Researcher: The target is a TerB family tellurite resistance protein from Burkholderiales: MRKYPQNSPQSAARIIALTIVADGDLGQPELALLDELEVHAQLGLEREALHEVFDNFCADLLSGNRLVRSGDCPVDDYTLVELLDEIDAPALRRQVLDLCVRVAEADDHVADGESAVLVAAVAHWGLQHQMLRAVEAL

The starting binder is a nanobody, numbered sequentially along its chain: QVQLVESGGGLVQSGDSLRLSCTASGRGIKVLLWGWYRQAPGKRRELVADILDPRNIHYADSVKGRFTISRDNTKDTVYLQMNSLKPEDTAVYYCNAILIRGLTNYWGKGTQVTVSS

Predicted complex (target, then binder):
Amino acid sequence: MRKYPQNSPQSAARIIALTIVADGDLGQPELALLDELEVHAQLGLEREALHEVFDNFCADLLSGNRLVRSGDCPVDDYTLVELLDEIDAPALRRQVLDLCVRVAEADDHVADGESAVLVAAVAHWGLQHQMLRAVEAL
Amino acid sequence: QVQLVESGGGLVQSGDSLRLSCTASGRGIKVLLWGWYRQAPGKRRELVADILDPRNIHYADSVKGRFTISRDNTKDTVYLQMNSLKPEDTAVYYCNAILIRGLTNYWGKGTQVTVSS
């Protein structure tokens, strides 16, 4: 798995790409969806740069044999933690989570693999505390 | 439209056990985070336990070691096993679900738990 700088747009883009791959498609999944949601603009990337990150990510998953066929999550725990650890800025974590949710709900059905990616991100980043505080206060 | 239905409340004696359940109904729902809350008369609603997955569970200090939260994603259901109940556990218990769709939360209507001495 190639590495990007900590908190880079490329690191963030890979988490969103993982959510798309978790929908069961590999290779040329819904780049049109990324364009429609303007994910590149929200991450501060050119459209072509985002597509390159996505293509490189899919190639890395295939060449590294990182895909898991039996289970909800499309990658093993080590790969997932490796990707999530490249993001530690709180604002970027929340932005990435929001984008992953938008991707996951784009077709009115959230696949089990997409659910697993979202759960892992929330758990690894500890975001449940913020969510529970917001519910309790109101 | 999502509805949460709690069950399992009742009147018990100190030291007894109860098991609460809460089921989410609706099409295409996926629950991200379940929480059990309780509200005693004259007090604020407080978080009792929450579960993201089996490795990510949290409890209020007042219930640690006595209560166990679990979830069954095939049934869209969360459970609260309450052991060694005390009169201080008397409250209306509410489930809350934060759904993946929009990260929107929903509340159940609550179930009464009453623990007599």

How does it sit?

Modeller: Its CDR1 and CDR2 meet the target's Val119 to Leu132 stretch, CDR3 reaches Leu97, Val101 and Glu105, and framework residues touch the C-terminal end. All structures and binding outcomes here are computed, not measured.

Researcher: Is the Leu33→Ile/His58→Asn variant a weaker or stronger partner?

Modeller: Stronger, by prediction, so it becomes the template. In CDR1, Ile33 keeps the target's Gln128 and Leu132 and adds Met131. In CDR2, Asn58 gives up packing on target His129, while binder Asp50 and the Asn56 backbone gain hydrogen bonds to Gln128. Neither substitution can be credited separately.

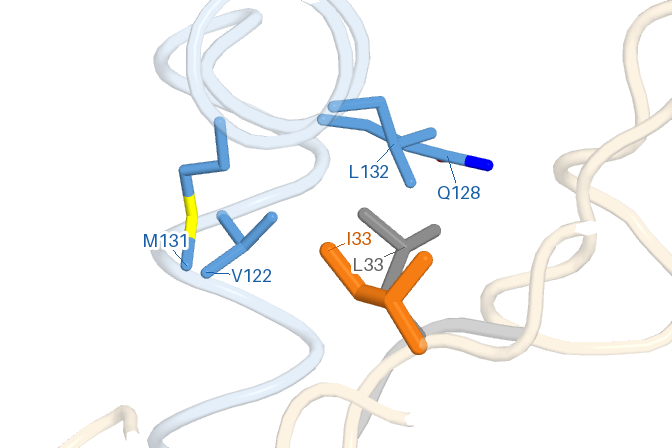
Leu33→Ile near target Gln128, Met131 and Leu132, with the old side chain gray, the new orange and target residues blue. Dashes in these pictures mark polar contacts in a single prediction; some don't hold up in repeat predictions, and the text doesn't count them.

Researcher: Would Leu32→Ile/Arg101→Lys make the binder better?

Modeller: Probably not; predicted binding looks unchanged. Residue 32 trades target Val119 for Leu118, and Lys101 in CDR3 rests against target Glu105 as arginine does. Both keep their chemical character, which may explain the tie.

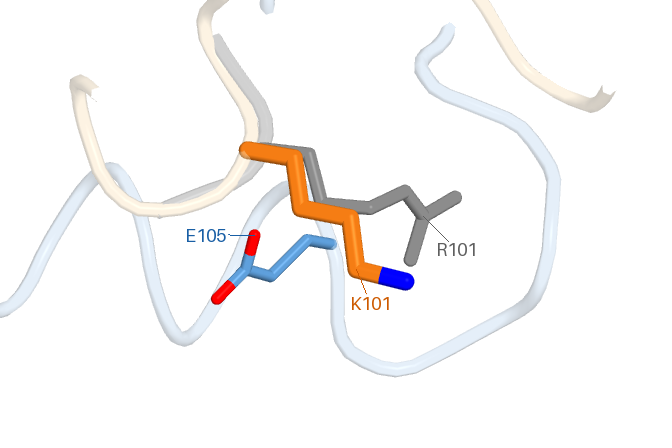
Arg101→Lys beside target Glu105.

Researcher: Does Ile51→Leu/Leu52→Val/Gly102→Leu/Asn105→His compromise binding relative to the template?

Modeller: Yes, in the model it does. CDR2's Leu52 covers target Val119, Val122, Ala123 and Gln128; the shorter valine misses Val119. Leu51 makes no lasting contact, and the hydrogen bonds to Gln128 disappear. In CDR3, Leu102 keeps the backbone bond to target Glu105 and His105 adds one to Met131's backbone, evidently without compensating.

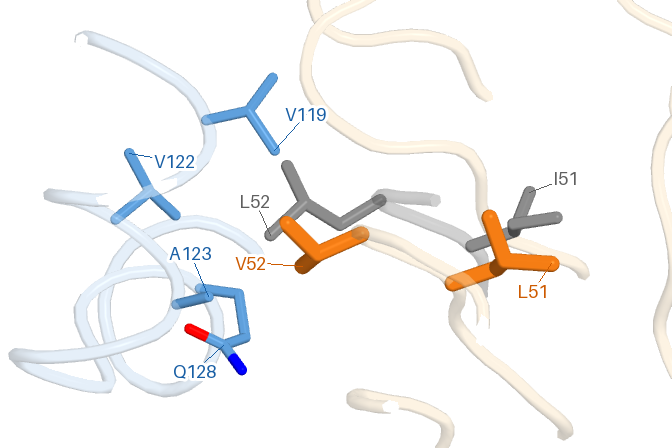
Leu52→Val and Ile51→Leu with target Val119, Val122, Ala123 and Gln128.

Researcher: Does Asp50→Asn impair binding?

Modeller: No; predicted binding is left intact, and the template stays. Asn50 still lies against target Leu132 but loses the hydrogen bond to Gln128. The negative charge seems dispensable.

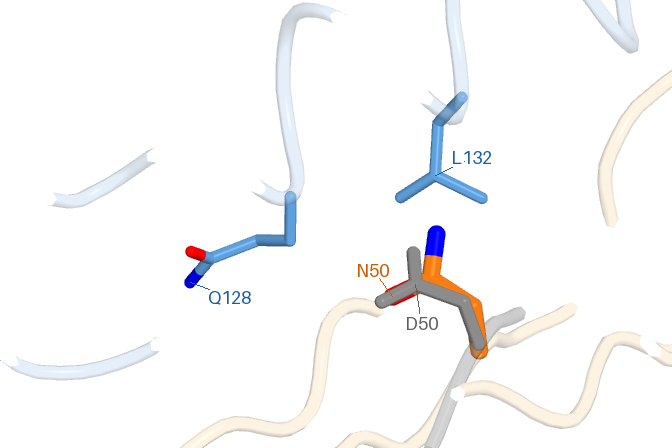
Asp50→Asn near target Gln128 and Leu132.

Researcher: Does the Leu52→Ser variant bind more tightly than the template?

Modeller: No, far less tightly, the prediction says. Serine hydrogen-bonds to target Gln128 but abandons Val119, Val122 and Ala123. I infer that new polar bonds cannot replace leucine's fit over that hydrophobic patch.

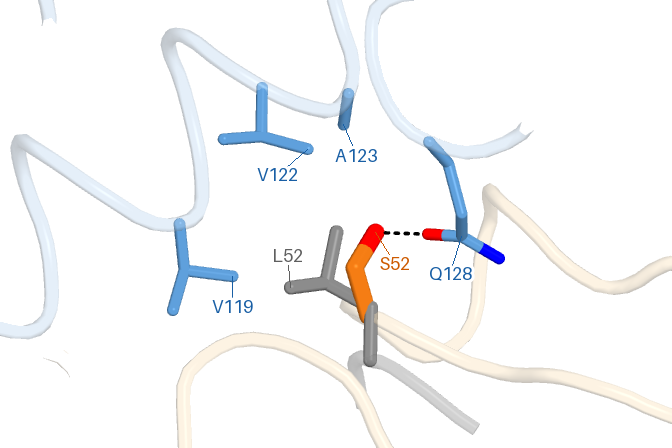
Leu52→Ser with target Val119, Val122, Ala123 and Gln128.

Researcher: Should I prioritize Leu32→Trp/Ile33→His when choosing binders to make?

Modeller: No, deprioritize it; predicted binding falls sharply. The variant has no reliable placement, so its contacts are unknown. Rings may crowd the space where Leu32 meets target Val119 and Ile33 meets Met131 and Leu132.

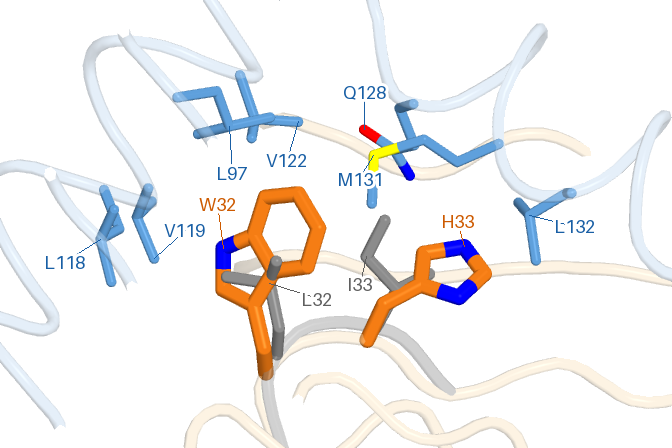
Leu32→Trp/Ile33→His laid onto the earlier design's pose, near target Val119, Met131 and Leu132.

Researcher: Is Ile33→Pro/Asp50→Glu a weaker or stronger partner?

Modeller: Much weaker, it appears from the model, which settles on no convincing arrangement. Both original residues touch target Gln128 and Leu132. Proline could distort the backbone, and glutamate lengthens the acidic side chain.

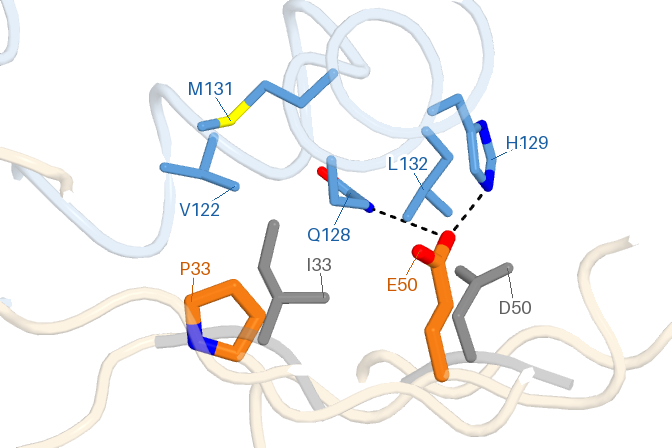
Asp50→Glu and Ile33→Pro near target Gln128, Met131 and Leu132.

Researcher: Would Asp50→Glu alone make the binder better?

Modeller: Probably not; its prediction looks worse. Glu50 still touches target Leu132, but both it and binder Asn56 lose their bonds to Gln128, perhaps because glutamate is too long. The milder drop suggests proline adds damage in the paired variant.

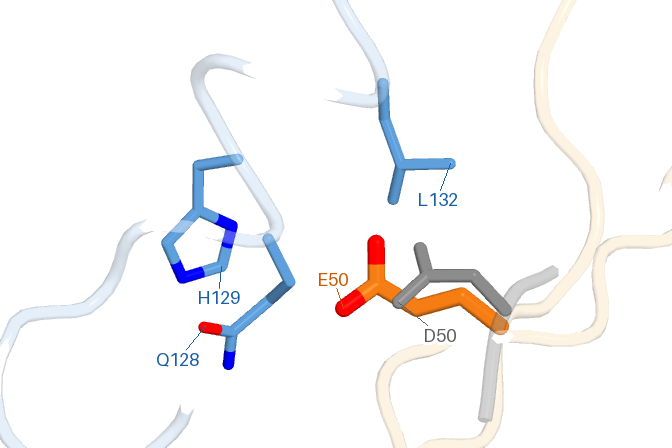
Asp50→Glu near target Gln128, His129 and Leu132.

Researcher: Does Lys30→Ser compromise binding?

Modeller: No, it is predicted to match the template, which stays. This CDR1 residue loses its salt bridge to target Asp112 and rests on Val110 instead, so the charge pair seems to contribute little.

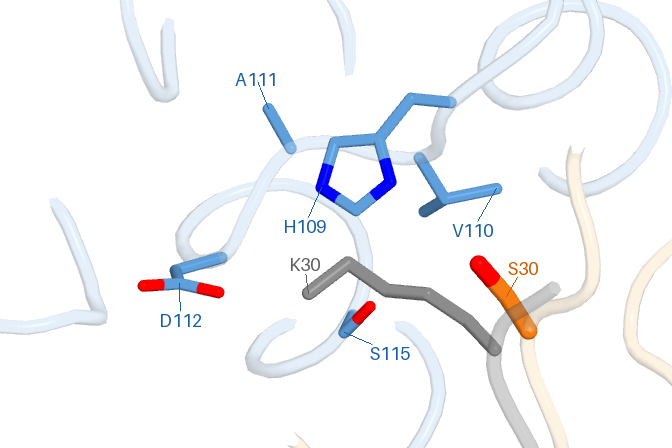
Lys30→Ser near target Val110 and Asp112.

Researcher: Does Asn96→Val impair binding?

Modeller: No, it improves predicted binding and joins the template. At the base of CDR3, asparagine only grazes target Val135, whereas valine packs against it. A nonpolar side chain plausibly suits that nonpolar neighbour better.

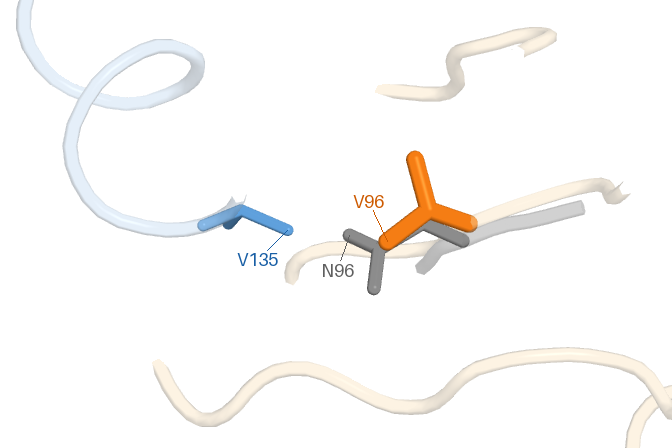
Asn96→Val beside target Val135.

Researcher: Does Ile33→Val/Leu52→Lys/Asp53→Ser/Asn56→Tyr bind more tightly than the template?

Modeller: No, far less tightly in the model. Val33 loses target Met131 and Leu132, Lys52 loses Val119 and Gln128, and Ser53 only brushes Val119. Tyr56 covers Val119, Ala120 and Ala123 but forfeits the backbone bond to Gln128. Thinner packing at 33 and 52 is a plausible cause, though unisolated.

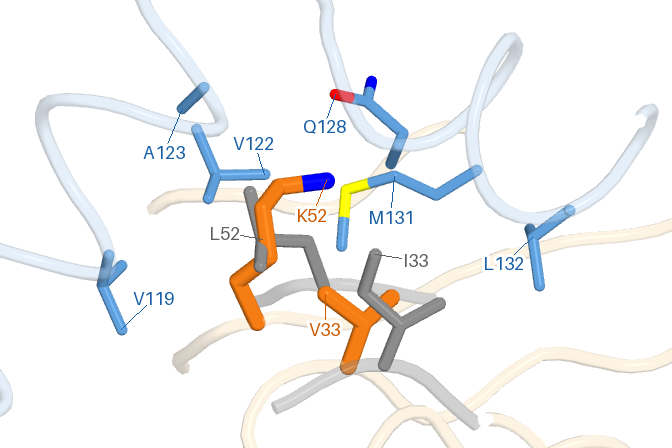
Leu52→Lys and Ile33→Val with target Val119, Val122, Gln128 and Leu132.

Researcher: Should I prioritize Leu52→Tyr/Asn105→Phe?

Modeller: No; expected binding falls steeply, and no dependable pose emerges. Aromatic rings may not fit where Leu52 meets target Val122 and Ala123, or where Asn105 meets Val135.

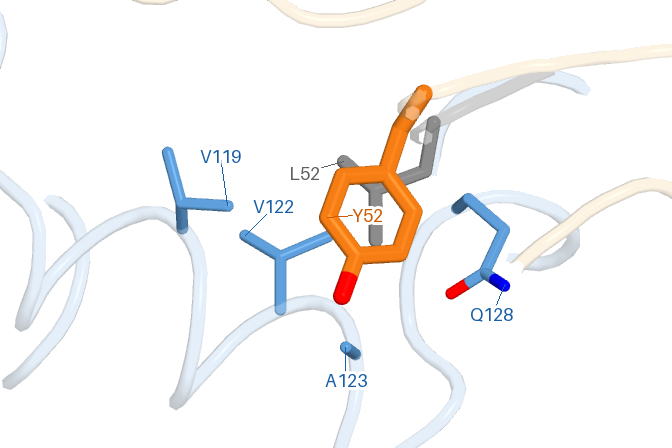
Leu52→Tyr near target Val119, Val122, Ala123 and Gln128.

Researcher: Is Ile98→Asn a weaker or stronger partner?

Modeller: Apparently neither, by prediction, so the template keeps isoleucine. This CDR3 residue loses most of its contact with target Met131, Leu132 and Val135. Binder Val96 picks up Leu132, which may offset the loss.

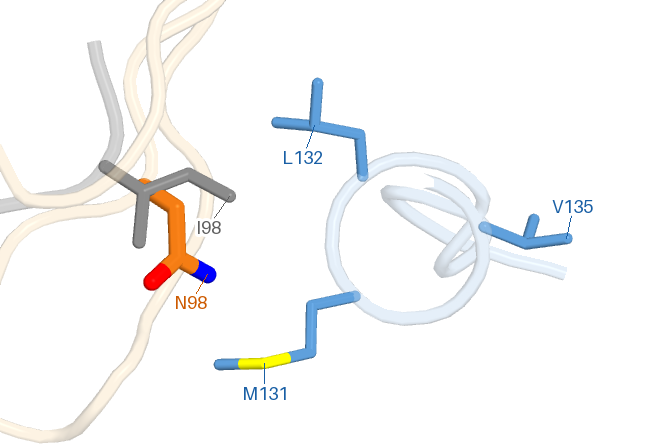
Ile98→Asn near target Met131, Leu132 and Val135.

Researcher: Would Leu52→Met/Ile98→Trp make the binder better?

Modeller: Probably not; it looks far worse in the model. Met52 keeps leucine's partners, while Trp98 retains target Met131 and trades Leu132 and Val135 for Val101. The binder shifts, and its Tyr37 loses a hydrogen bond to Leu132's backbone. Tryptophan's bulk may be responsible, but methionine isn't cleared.

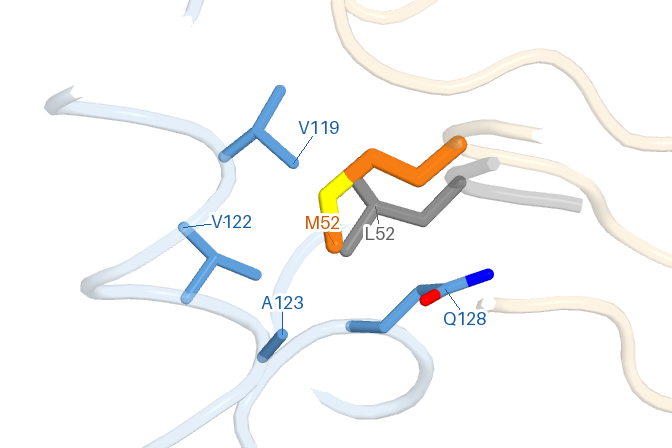
Leu52→Met with target Val119, Val122, Ala123 and Gln128.

Researcher: Does Leu32→Lys/Ile33→Thr/Leu52→Glu/Ile100→Asn compromise binding?

Modeller: Yes, severely, the model predicts, and it cannot place the binder with confidence. Every substitution makes a hydrophobic contact residue polar or charged, including CDR3's Ile100, which lies against target Val110, Ser115 and Leu118. That probably removes too much nonpolar surface.

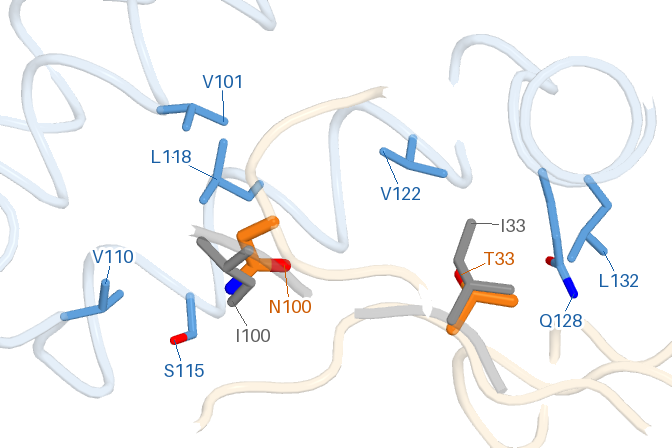
Ile100→Asn and Ile33→Thr laid onto the earlier design's pose, near target Val110, Leu118 and Leu132.

Researcher: Does Asp50→Asn/Ile98→Asn/Leu99→Ile/Asn105→Ser impair binding?

Modeller: No, it improves predicted binding and becomes the template. Asn98 hydrogen-bonds to the backbone of target Met131, and Ser105 to those of Met131 and Leu132, where their predecessors only pack against the target. Asn50 bonds to Gln128, and residue 99 stays out of steady contact. The pose shifts: binder Tyr37 gains a hydrogen bond to target His129, while Lys30 releases Val110 and Asp112. The substitutions at 50 and 98 are each neutral alone, so the gain may come from the others or from the combination.

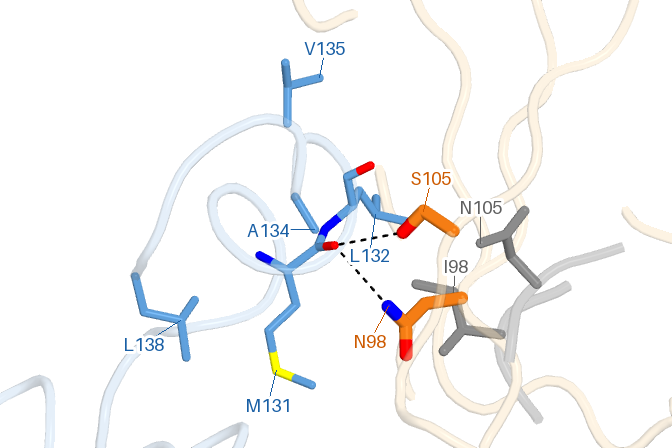
Asn105→Ser and Ile98→Asn near target Met131 and Leu132.

Researcher: Does Ile33→Met/Leu103→Phe bind more tightly than the template?

Modeller: No, less tightly, as modelled. Met33 adds target Val122, CDR3's Phe103 keeps Leu97, Val101 and Met131, and binder Arg101 gains a salt bridge to Glu105. These contacts don't explain the decline.

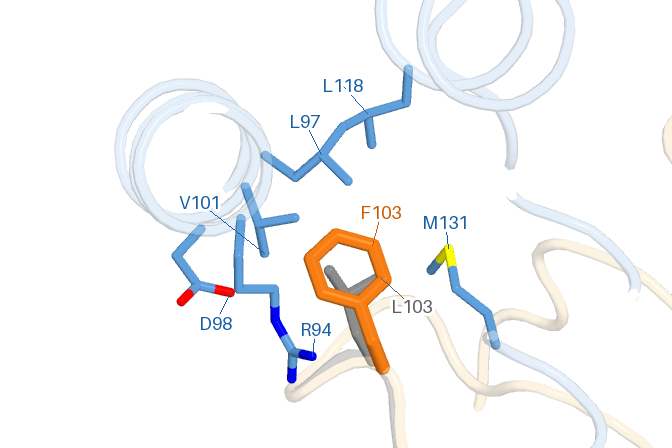
Leu103→Phe near target Leu97, Val101 and Met131.

Researcher: Should I prioritize Asn50→Phe/Ser105→Gly?

Modeller: No, deprioritize it; computed binding falls. Phe50 lies against target Gln128, His129 and Leu132 but loses the hydrogen bond, and Gly105 has no hydroxyl for the backbone of Met131 and Leu132. Binder Tyr37 also lets go of His129. Losing these polar links probably outweighs the added packing.

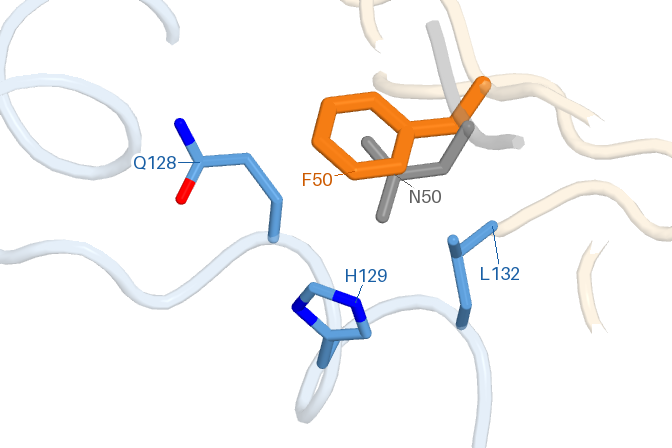
Asn50→Phe near target Gln128, His129 and Leu132.

Researcher: Which design comes out best overall?

Modeller: The one carrying Leu33→Ile/Asp50→Asn/His58→Asn/Asn96→Val/Ile98→Asn/Leu99→Ile/Asn105→Ser. It is predicted to bind far better than the start, with a confidently modelled interface: QVQLVESGGGLVQSGDSLRLSCTASGRGIKVLIWGWYRQAPGKRRELVANILDPRNINYADSVKGRFTISRDNTKDTVYLQMNSLKPEDTAVYYCVANIIRGLTSYWGKGTQVTVSS

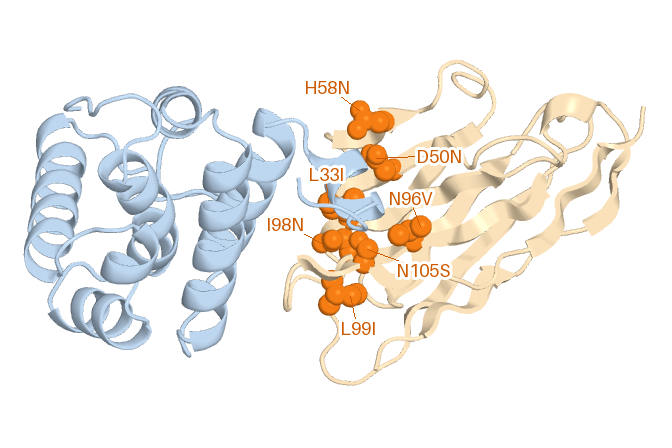
The final complex, with the target pale blue, the binder pale orange and side chains that differ from the start as orange spheres.

Researcher: What does this target want from a binder?

Modeller: The predictions favor medium-sized aliphatic side chains on its hydrophobic patches. Binder Leu52 over target Val119, Val122 and Ala123 is the clearest case: every trial replacing it fares worse, though only serine is tried alone. Ile33 and Val96 meet target Leu132, Leu32 and Ile100 meet Leu118, and Leu103 meets Leu97 and Val101.

Beside these, they favor compact polar groups: binder Asn50 and the Asn56 backbone for target Gln128, and Asn98 and Ser105 for the backbone around Met131. Framework Tyr37 adds a bond to His129. The salt bridge from binder Lys30 looks optional.

They argue against serine at 52 and glutamate at 50 and, less certainly because those substitutions come in groups, against proline at 33 and new rings or charges among the aliphatic contacts.